# Mutating a nanobody against KCTD1_15

The target is KCTD1_15 from Mytilus.

Target sequence: MESRKRRFVDTSDEEIEQKRLKMSAEKTIKQNIAAATIFREYLKVKKMDPGFEQYDTLKLDEVLGHFYMDVRKADGNSYKTNSLQCLRYLLNRYLKAPPYNKKIFIVNDESFRVSRENFKAAMAELKRMGLGDVQHYPSIDEADRRKNVYLNICITKYSIWTSK

Starting nanobody, numbered sequentially along the chain: QVQLQESGGGLVQPGGSLRLSCAASGRIFDPLSSSWFRQAPGKEREFVAVAHVLGNKTFYADSVQGRFTVSRDDAKNTVYLQMNSLKPEDTAVYYCAITGLTSSLTPETYWGQGTQVTVSS

In silico complex, binder last:
């Protein structure tokens, strides 16, 4: 049946929920892309190949380690600790997503040991500067990280790219 | 269900141009990105270009930056790769990939079968 144009339609509760979930999924994808854009800009400034999706693990680990130490917000100010952690998580999720489908976990994989140690040092420095966040993140297992639970925390604590 | 078909490949001299097309049959309800990959003989498949719908961002591999342009024609449900200033190093099978959001709200990538591009004198 061809629908008529009406001022008021009958949207079911199920349709409303689906539209809300779709909007949340799109925001998640936008954040992944935004994090990738920040890292790509860094690579261009450092005169490196901006195609980091094709880096092998050794190259990616080396470059990420420097990135965590070098990155600043768009206004030039340092990140808060949770914002830098979210940036790192979003980069990992970007690479794990289609079409790249990388089987990596930057936070815990042994092959990312160097960048992980540099990340810890960067976080310690941010804490010494008084930029430590005191908010508690819930404990998240690997399955929940693939669901939007952890990403919702990053979305609601959205400060990694907002400096006006 | 969804099938992608590349076309426009062929033999071209160094410095020449080709325009690759990728037509989708079937429905991709919520496209998120359109990508091009390539694979030279004996090498791994490598990223060439991506156009993200969300955020309107395009990215290119360093080896093709400034020479290749990815674009879309929504009316024809088609993705293009304009390749200019072609070099022998660009010789490969080129693959189209379209990522869309499924009805279960998970991203899924559909791949084409590839089209050969050969750059030689």
């Amino acid at each position: 049946m061809e629908s008529r144009k009406r001022r008021f339609v009958d949207t079911s509760d199920e349709e409303i929920e689906q539209k809300r979930l779709k909007m949340s999924a799109e925001k998640t994808i936008k954040q992944n892309i935004a994090a990738a854009t920040i890292f790509r800009e860094y690579l261009k400034v450092k005169k490196m190949d901006p195609g980091f999706e094709q880096y092998d693990t050794l190259k990616l680990d080396e470059v990420l380690g420097h990135f965590y130490m070098d990155v600043r917000k768009a206004d030039g100010n340092s990140y808060k600790t949770n914002s830098l952690q979210c940036l790192r998580y979003l980069l990992n999720r970007y690479l794990k997503a289609p079409p790249y489908n990388k089987k990596i976990f930057i936070v815990n994989d042994e092959s990312f040991r160097v960048s992980r140690e540099n990340f810890k040092a960067a976080m310690a420095e941010l804490k010494r500067m008084g930029l430590g966040d005191v908010q508690h993140y819930p404990s998240i297992d690997e399955a929940d990280r693939r669901k939007n639970v952890y990403l919702n925390i990053c979305i609601t604590k959205y400060s990694i790219w907002t400096s006006k | 269900q969804v099938q992608l078909q590349e076309s426009g490949g062929g033999l071209v001299q160094p410095g020449g141009s080709l325009r690759l097309s990728c037509a989708a049959s079937g429905r991709i309800f919520d496209p998120l990105s359109s990508s091009w990959f390539r694979q030279a003989p004996g090498k791994e498949r490598e990223f060439v270009a991506v156009a993200h719908v969300l955020g309107n961002k395009t990215f290119y591999a360093d080896s093709v930056q400034g020479r290749f342009t990815v674009s879309r024609d929504d009316a024809k449900n088609t993705v293009y790769l304009q390749m200019n200033s072609l070099k022998p190093e660009d010789t490969a099978v080129y693959y189209c990939a379209i990522t869309g959001l499924t009805s279960s709200l998970t991203p899924e990538t559909y791949w084409g079968q590839g089209t050969q591009v050969t750059v030689s004198s």

All structures and binding effects here are computed predictions, with none measured at the bench.

## Step 1: H to F at position 52

The mutation replaces a polar ring in CDR2 with a nonpolar one. The starting nanobody cannot be placed reliably on the target, so H52 has no assignable partners.

My read on the prediction is a probable loss in affinity. The mutant has no dependable placement either, so contacts cannot explain the drop. The starting design remains the parent sequence.

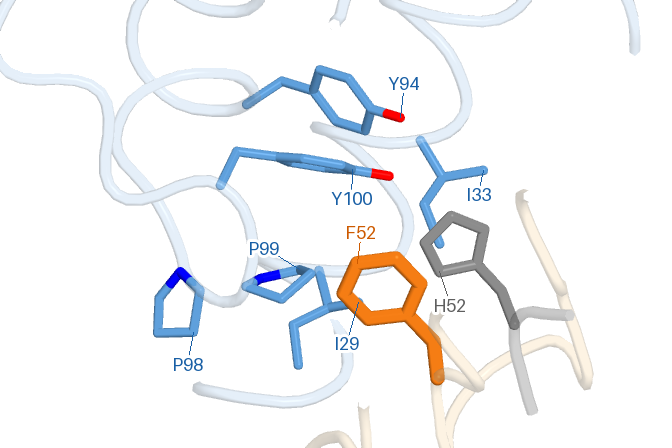
H to F at position 52, with the old side chain gray, the new one orange, and target residues including I33, Y94 and P99 blue. Only one of the repeated predictions is pictured each time, with dashes for its possible hydrogen bonds; the text goes by what most predictions agree on, which may be fewer bonds.

## Step 2: D to P at position 30 and S to N at position 103

CDR1 trades an acid for a rigid proline, and CDR3 trades a hydroxyl for an amide. Neither old residue has known contacts.

Carrying both mutations, the nanobody is predicted to bind more weakly than the parent sequence. Its position stays uncertain, and the two effects cannot be separated. Both mutations are dropped.

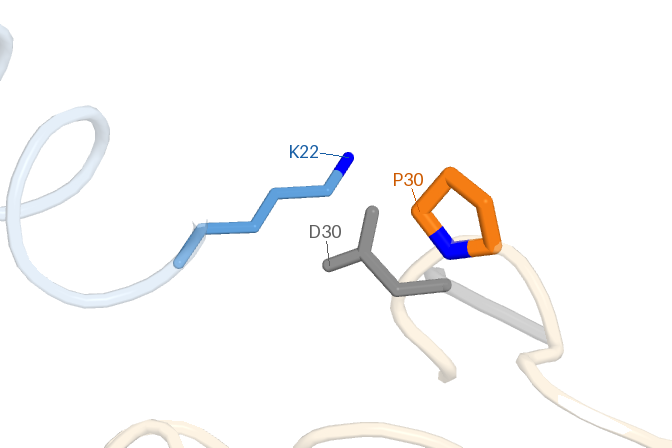
D to P at position 30, shown with target K22.

## Step 3: D to Y at position 30

The same CDR1 aspartate, still without defined partners, becomes a large, neutral aromatic residue.

The prediction classifies this mutant as affinity-reducing. No trustworthy complex emerges to show whether the lost charge or the added bulk matters. D30 stays.

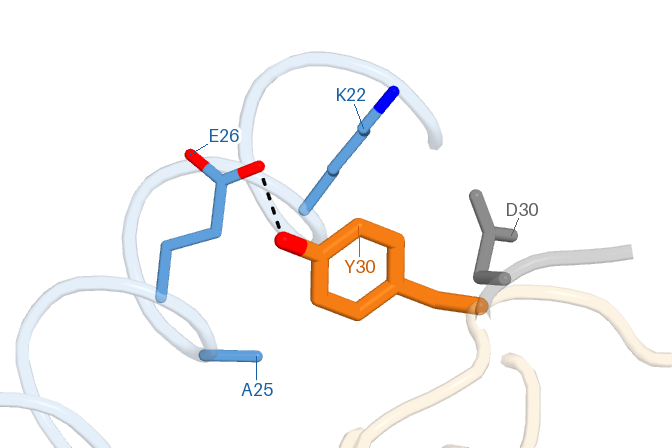
D to Y at position 30, shown with target K22, A25 and E26.

## Step 4: T to I at position 99 and L to P at position 101

Both mutations fall in CDR3, where the contacts of T99 and L101 are unresolved. One removes a hydroxyl, and the other restricts the backbone.

If the pair is introduced, the computed verdict for binding is impairment. The binding mode remains unsettled and offers no explanation, and neither mutation is kept.

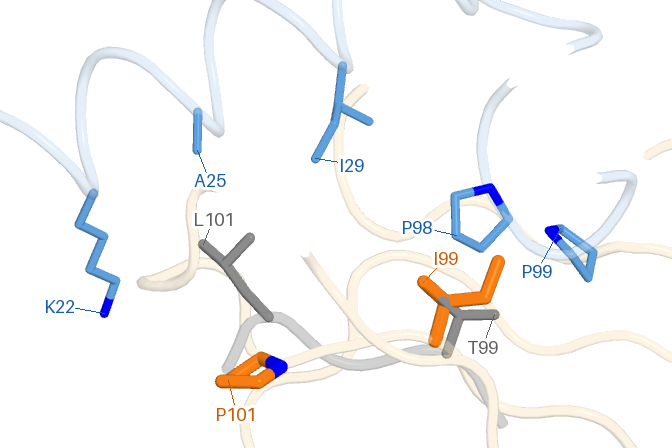
T to I at position 99 and L to P at position 101, shown with target residues including I29, P98 and P99.

## Step 5: G to I at position 55

A branched hydrocarbon side chain is added in CDR2, where the flexible G55 has no established contact.

I read this as a large predicted gain in affinity. The nanobody now takes a well-defined position, with I55 resting against I33 on a target helix. Covering that hydrophobic side chain plausibly anchors the loop, and losing glycine's flexibility may help too. I55 enters the parent sequence.

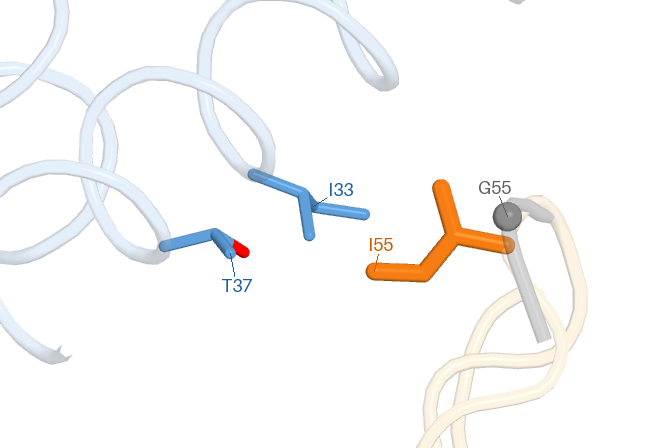
G to I at position 55, shown with target I33 and T37.

## Step 6: S to W at position 35 and H to F at position 52

In CDR1, S35 only grazes target P99. In CDR2, H52 lies against target I33 and Y94 and forms a hydrogen bond with the tyrosine.

With these mutations, the nanobody is expected to be a stronger binder than the parent sequence. W35 reaches target P99 and Y100, while F52 keeps the histidine's partners without the hydrogen bond. Elsewhere, binder R45 gains a backbone hydrogen bond to target Q54, and binder I55 meets target K30. Binder F37 and F47 lose their respective contacts with target P99 and Y100, and the backbone hydrogen bond from binder D62 to target D49 disappears.

The broad tryptophan ring may fill space that serine leaves open, but neither mutation can take the credit alone. F52 is unfavorable by itself in step 1, so either its effect depends on context or W35 outweighs its cost. Both are carried forward.

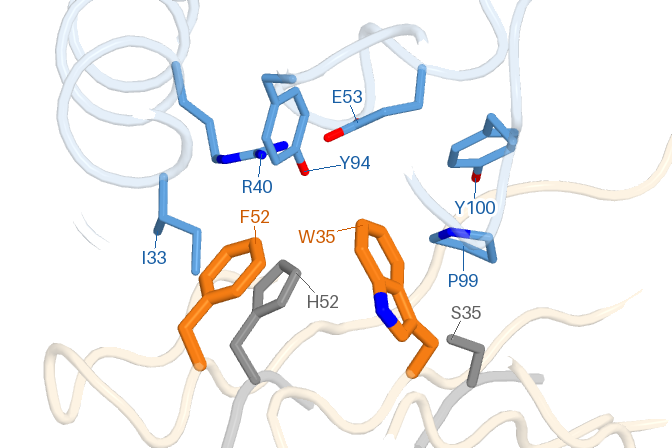
S to W at position 35 and H to F at position 52, shown with target residues including I33, Y94, P99 and Y100.

## Step 7: W to A at position 35 and T to M at position 99

Binder W35, which sits against target P99 and Y100, shrinks to alanine. Binder T99, in faint contact with target P98 and P99, lengthens to methionine.

This mutant is classed as strongly affinity-reducing in the prediction, and the complex loses its defined arrangement. Removing the tryptophan's broad surface is a likely cause, although methionine could also crowd the target loop. The parent sequence is unchanged.

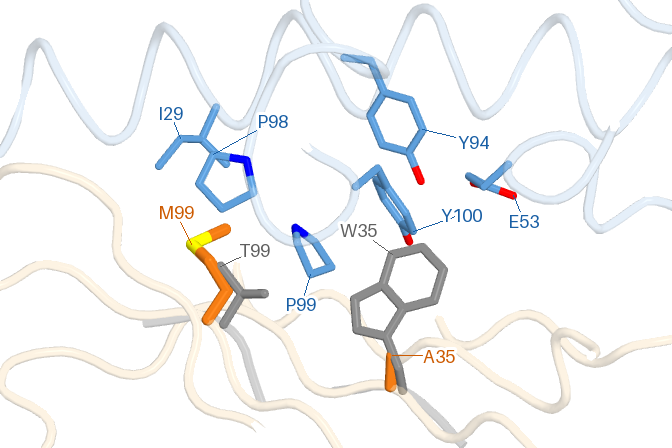
W to A at position 35 and T to M at position 99, shown with target residues including P98, P99 and Y100.

## Step 8: D to Y at position 30 and T to W at position 99

Binder D30 touches target K22 and forms a salt bridge with it, while lying near the like charge of target E26. Binder T99 skims target P98 and P99. Both become bulky aromatics.

If these go in, the predicted result is severe impairment of binding. The nanobody no longer has a reliable placement. Loss of the salt bridge, crowding at position 99, or both could be responsible. Neither mutation is retained.

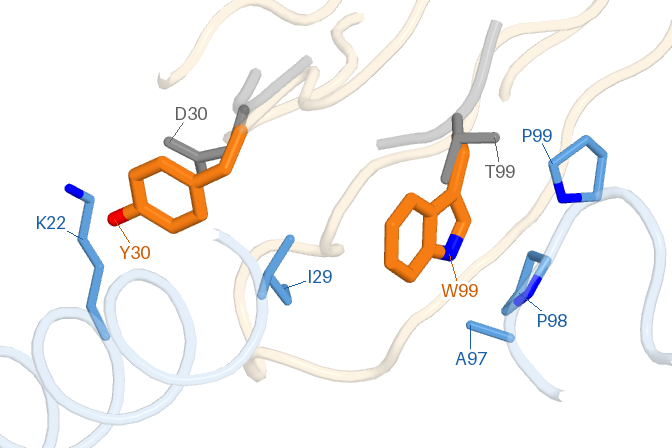
D to Y at position 30 and T to W at position 99, shown with target residues including K22, P98 and P99.

## Step 9: D to E at position 30

This mutation keeps the charge that pairs with target K22 and lengthens the side chain by one methylene group.

Here my read of the computation is probably a loss in affinity. E30 preserves the contact and salt bridge with target K22 and remains near target E26, but binder S103 loses its backbone hydrogen bond to target Q18. The longer acid may nudge the neighboring loops, which suggests that reach matters as well as charge. D30 is kept.

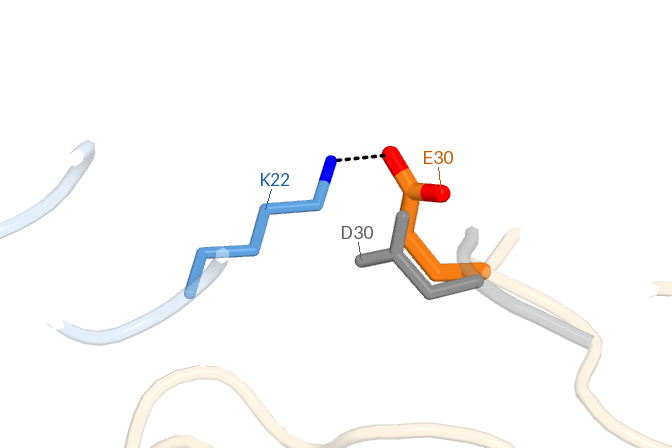
D to E at position 30, shown with target K22.

## Step 10: F to L at position 52

The ring of binder F52 lies against target I33 and Y94. Leucine is also hydrophobic, but smaller and branched.

Carrying leucine, the nanobody is modelled as a far weaker binder than the parent sequence, and its position becomes uncertain. Both histidine and phenylalanine allow a defined complex once I55 is present, so this site seems to prefer a flat ring. The mutation is set aside.

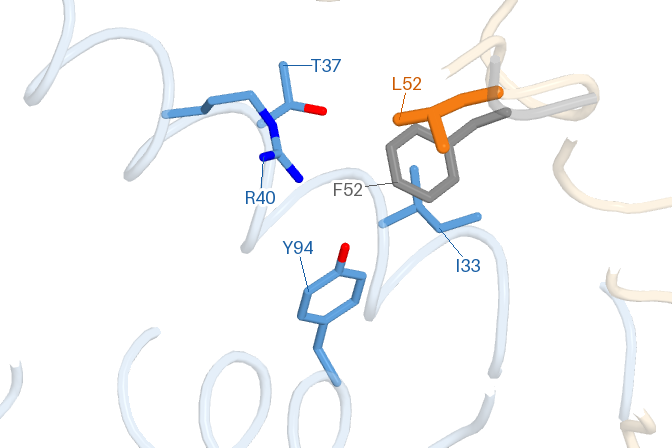
F to L at position 52, shown with target I33, T37, R40 and Y94.

## Step 11: I to F at position 55

Binder I55, in contact with target K30 and I33, gives way to a larger aromatic residue.

The computed classification is sharply affinity-reducing, and no new contacts can be assigned with confidence. Taken with the glycine result, this suggests a size window: glycine offers too little surface, while a phenyl ring may fit poorly against the helix. I55 stays.

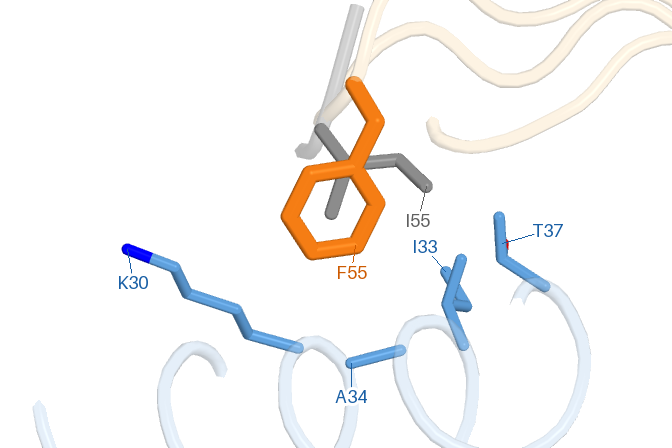
I to F at position 55, shown with target K30, I33, A34 and T37.

## Step 12: F to I at position 52

The CDR2 ring beside target I33 and Y94 is exchanged for a side chain that branches close to the backbone.

With isoleucine introduced, the expected verdict is a large impairment of binding. As with leucine, the complex is poorly defined, which supports the inference that hydrophobicity cannot substitute for ring shape here. F52 remains.

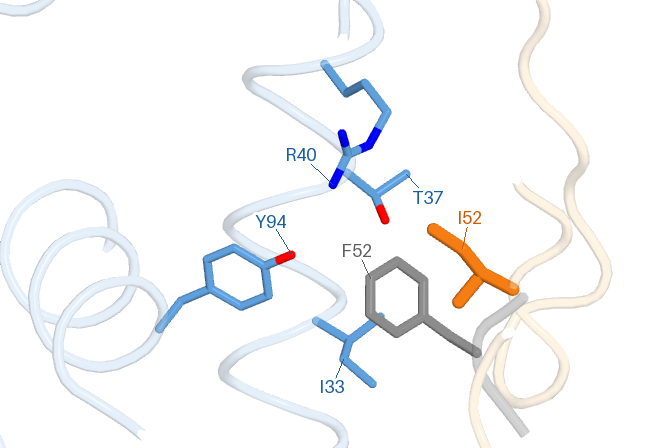
F to I at position 52, shown with target I33, T37, R40 and Y94.

## Step 13: T to A at position 109

T109 in CDR3 leans on target P99. Alanine removes its hydroxyl and a methyl group.

My read on this mutation is a probable gain in predicted affinity. A109 still touches target P99, binder T99 now settles against that proline too, and binder L101 meets target I29. The smaller side chain may let CDR3 sit closer, so that the benefit comes through other residues in the loop. A109 joins the parent sequence.

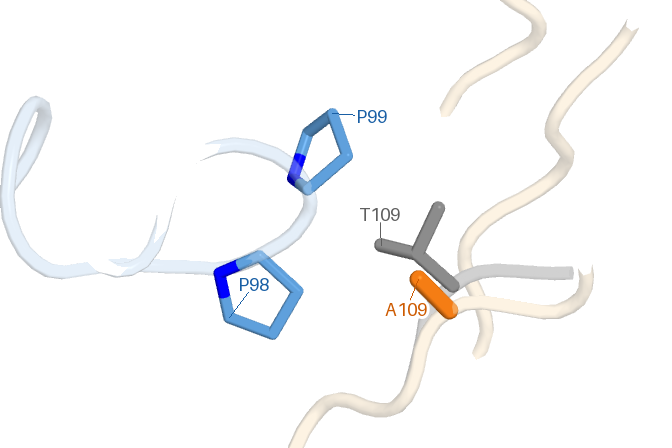
T to A at position 109, shown with target P98 and P99.

## Step 14: L to R at position 32

L32 in CDR1 makes a hydrophobic contact with target I29. Arginine brings a longer, positively charged side chain.

Carrying it, the nanobody is predicted to bind much more weakly than the parent sequence. R32 contacts target E26 and forms a salt bridge with it, but leaves target I29 and approaches the positive charge of target K22. Binder F59 also loses touch with target T37. The new ion pair apparently cannot repay the lost nonpolar contact and added repulsion. L32 is retained.

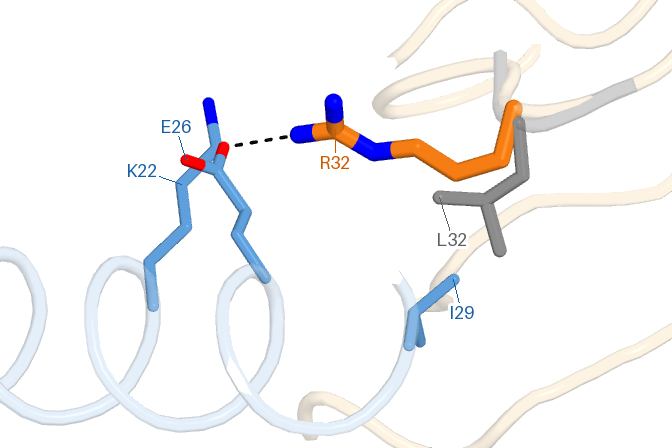
L to R at position 32, shown with target K22, E26 and I29.

## Step 15: S to Y at position 103

S103 in CDR3, which has a backbone hydrogen bond to target Q18, becomes tyrosine.

This mutant is predicted to be roughly affinity-neutral. Y103 keeps the hydrogen bond and also lies against target Q18. The backbone interaction probably tolerates either side chain, and the added contact brings no clear benefit. The parent sequence keeps S103.

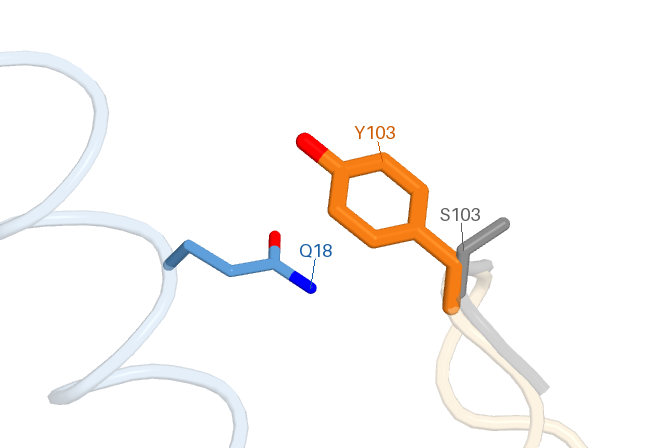
S to Y at position 103, shown with target Q18.

## The resulting design

The best design carries S to W at position 35, H to F at position 52, G to I at position 55 and T to A at position 109. It has a confidently modelled interface and is predicted to bind far better than the start.

Final sequence: QVQLQESGGGLVQPGGSLRLSCAASGRIFDPLSSWWFRQAPGKEREFVAVAFVLINKTFYADSVQGRFTVSRDDAKNTVYLQMNSLKPEDTAVYYCAITGLTSSLTPEAYWGQGTQVTVSS

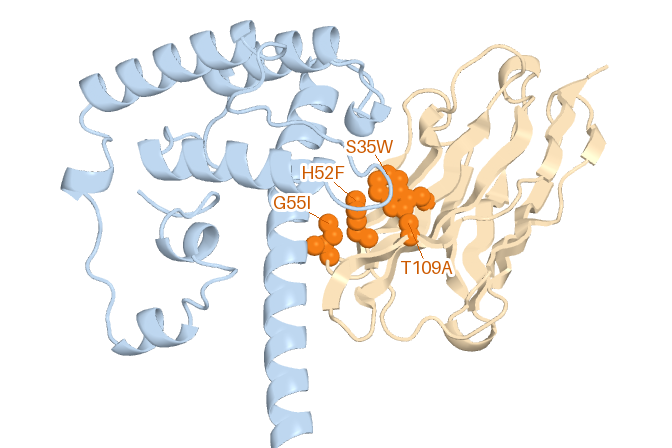
The whole final complex, with the target pale blue, the binder pale orange and the side chains that differ from the start as orange spheres.

## What this target wants from a binder

The predictions favor closely fitted nonpolar contact in two areas. On the helical surface around target I29, I33 and Y94, they favor a medium-sized aliphatic residue at binder position 55, a flat ring at 52 and leucine at 32. Binder L54 and L101 also cover target I29.

At the target loop of P98, P99 and Y100, the favored binder combination is a broad aromatic at 35, a small residue at 109 and threonine at 99, although positions 35 and 99 are only tested in paired mutations. Binder F37, P107 and W111 add contacts there whose importance is untested.

Among polar contacts, the predictions favor a short acid at binder position 30 facing target K22. They also favor keeping the backbone hydrogen bond from position 103 to target Q18, which either serine or tyrosine supports.

They argue against glycine or phenylalanine at 55, branched aliphatics at 52, glutamate or tyrosine at 30, arginine at 32 and, less certainly, larger residues at 99. At this interface, side-chain size and shape appear to matter as much as matching charge or hydrophobicity.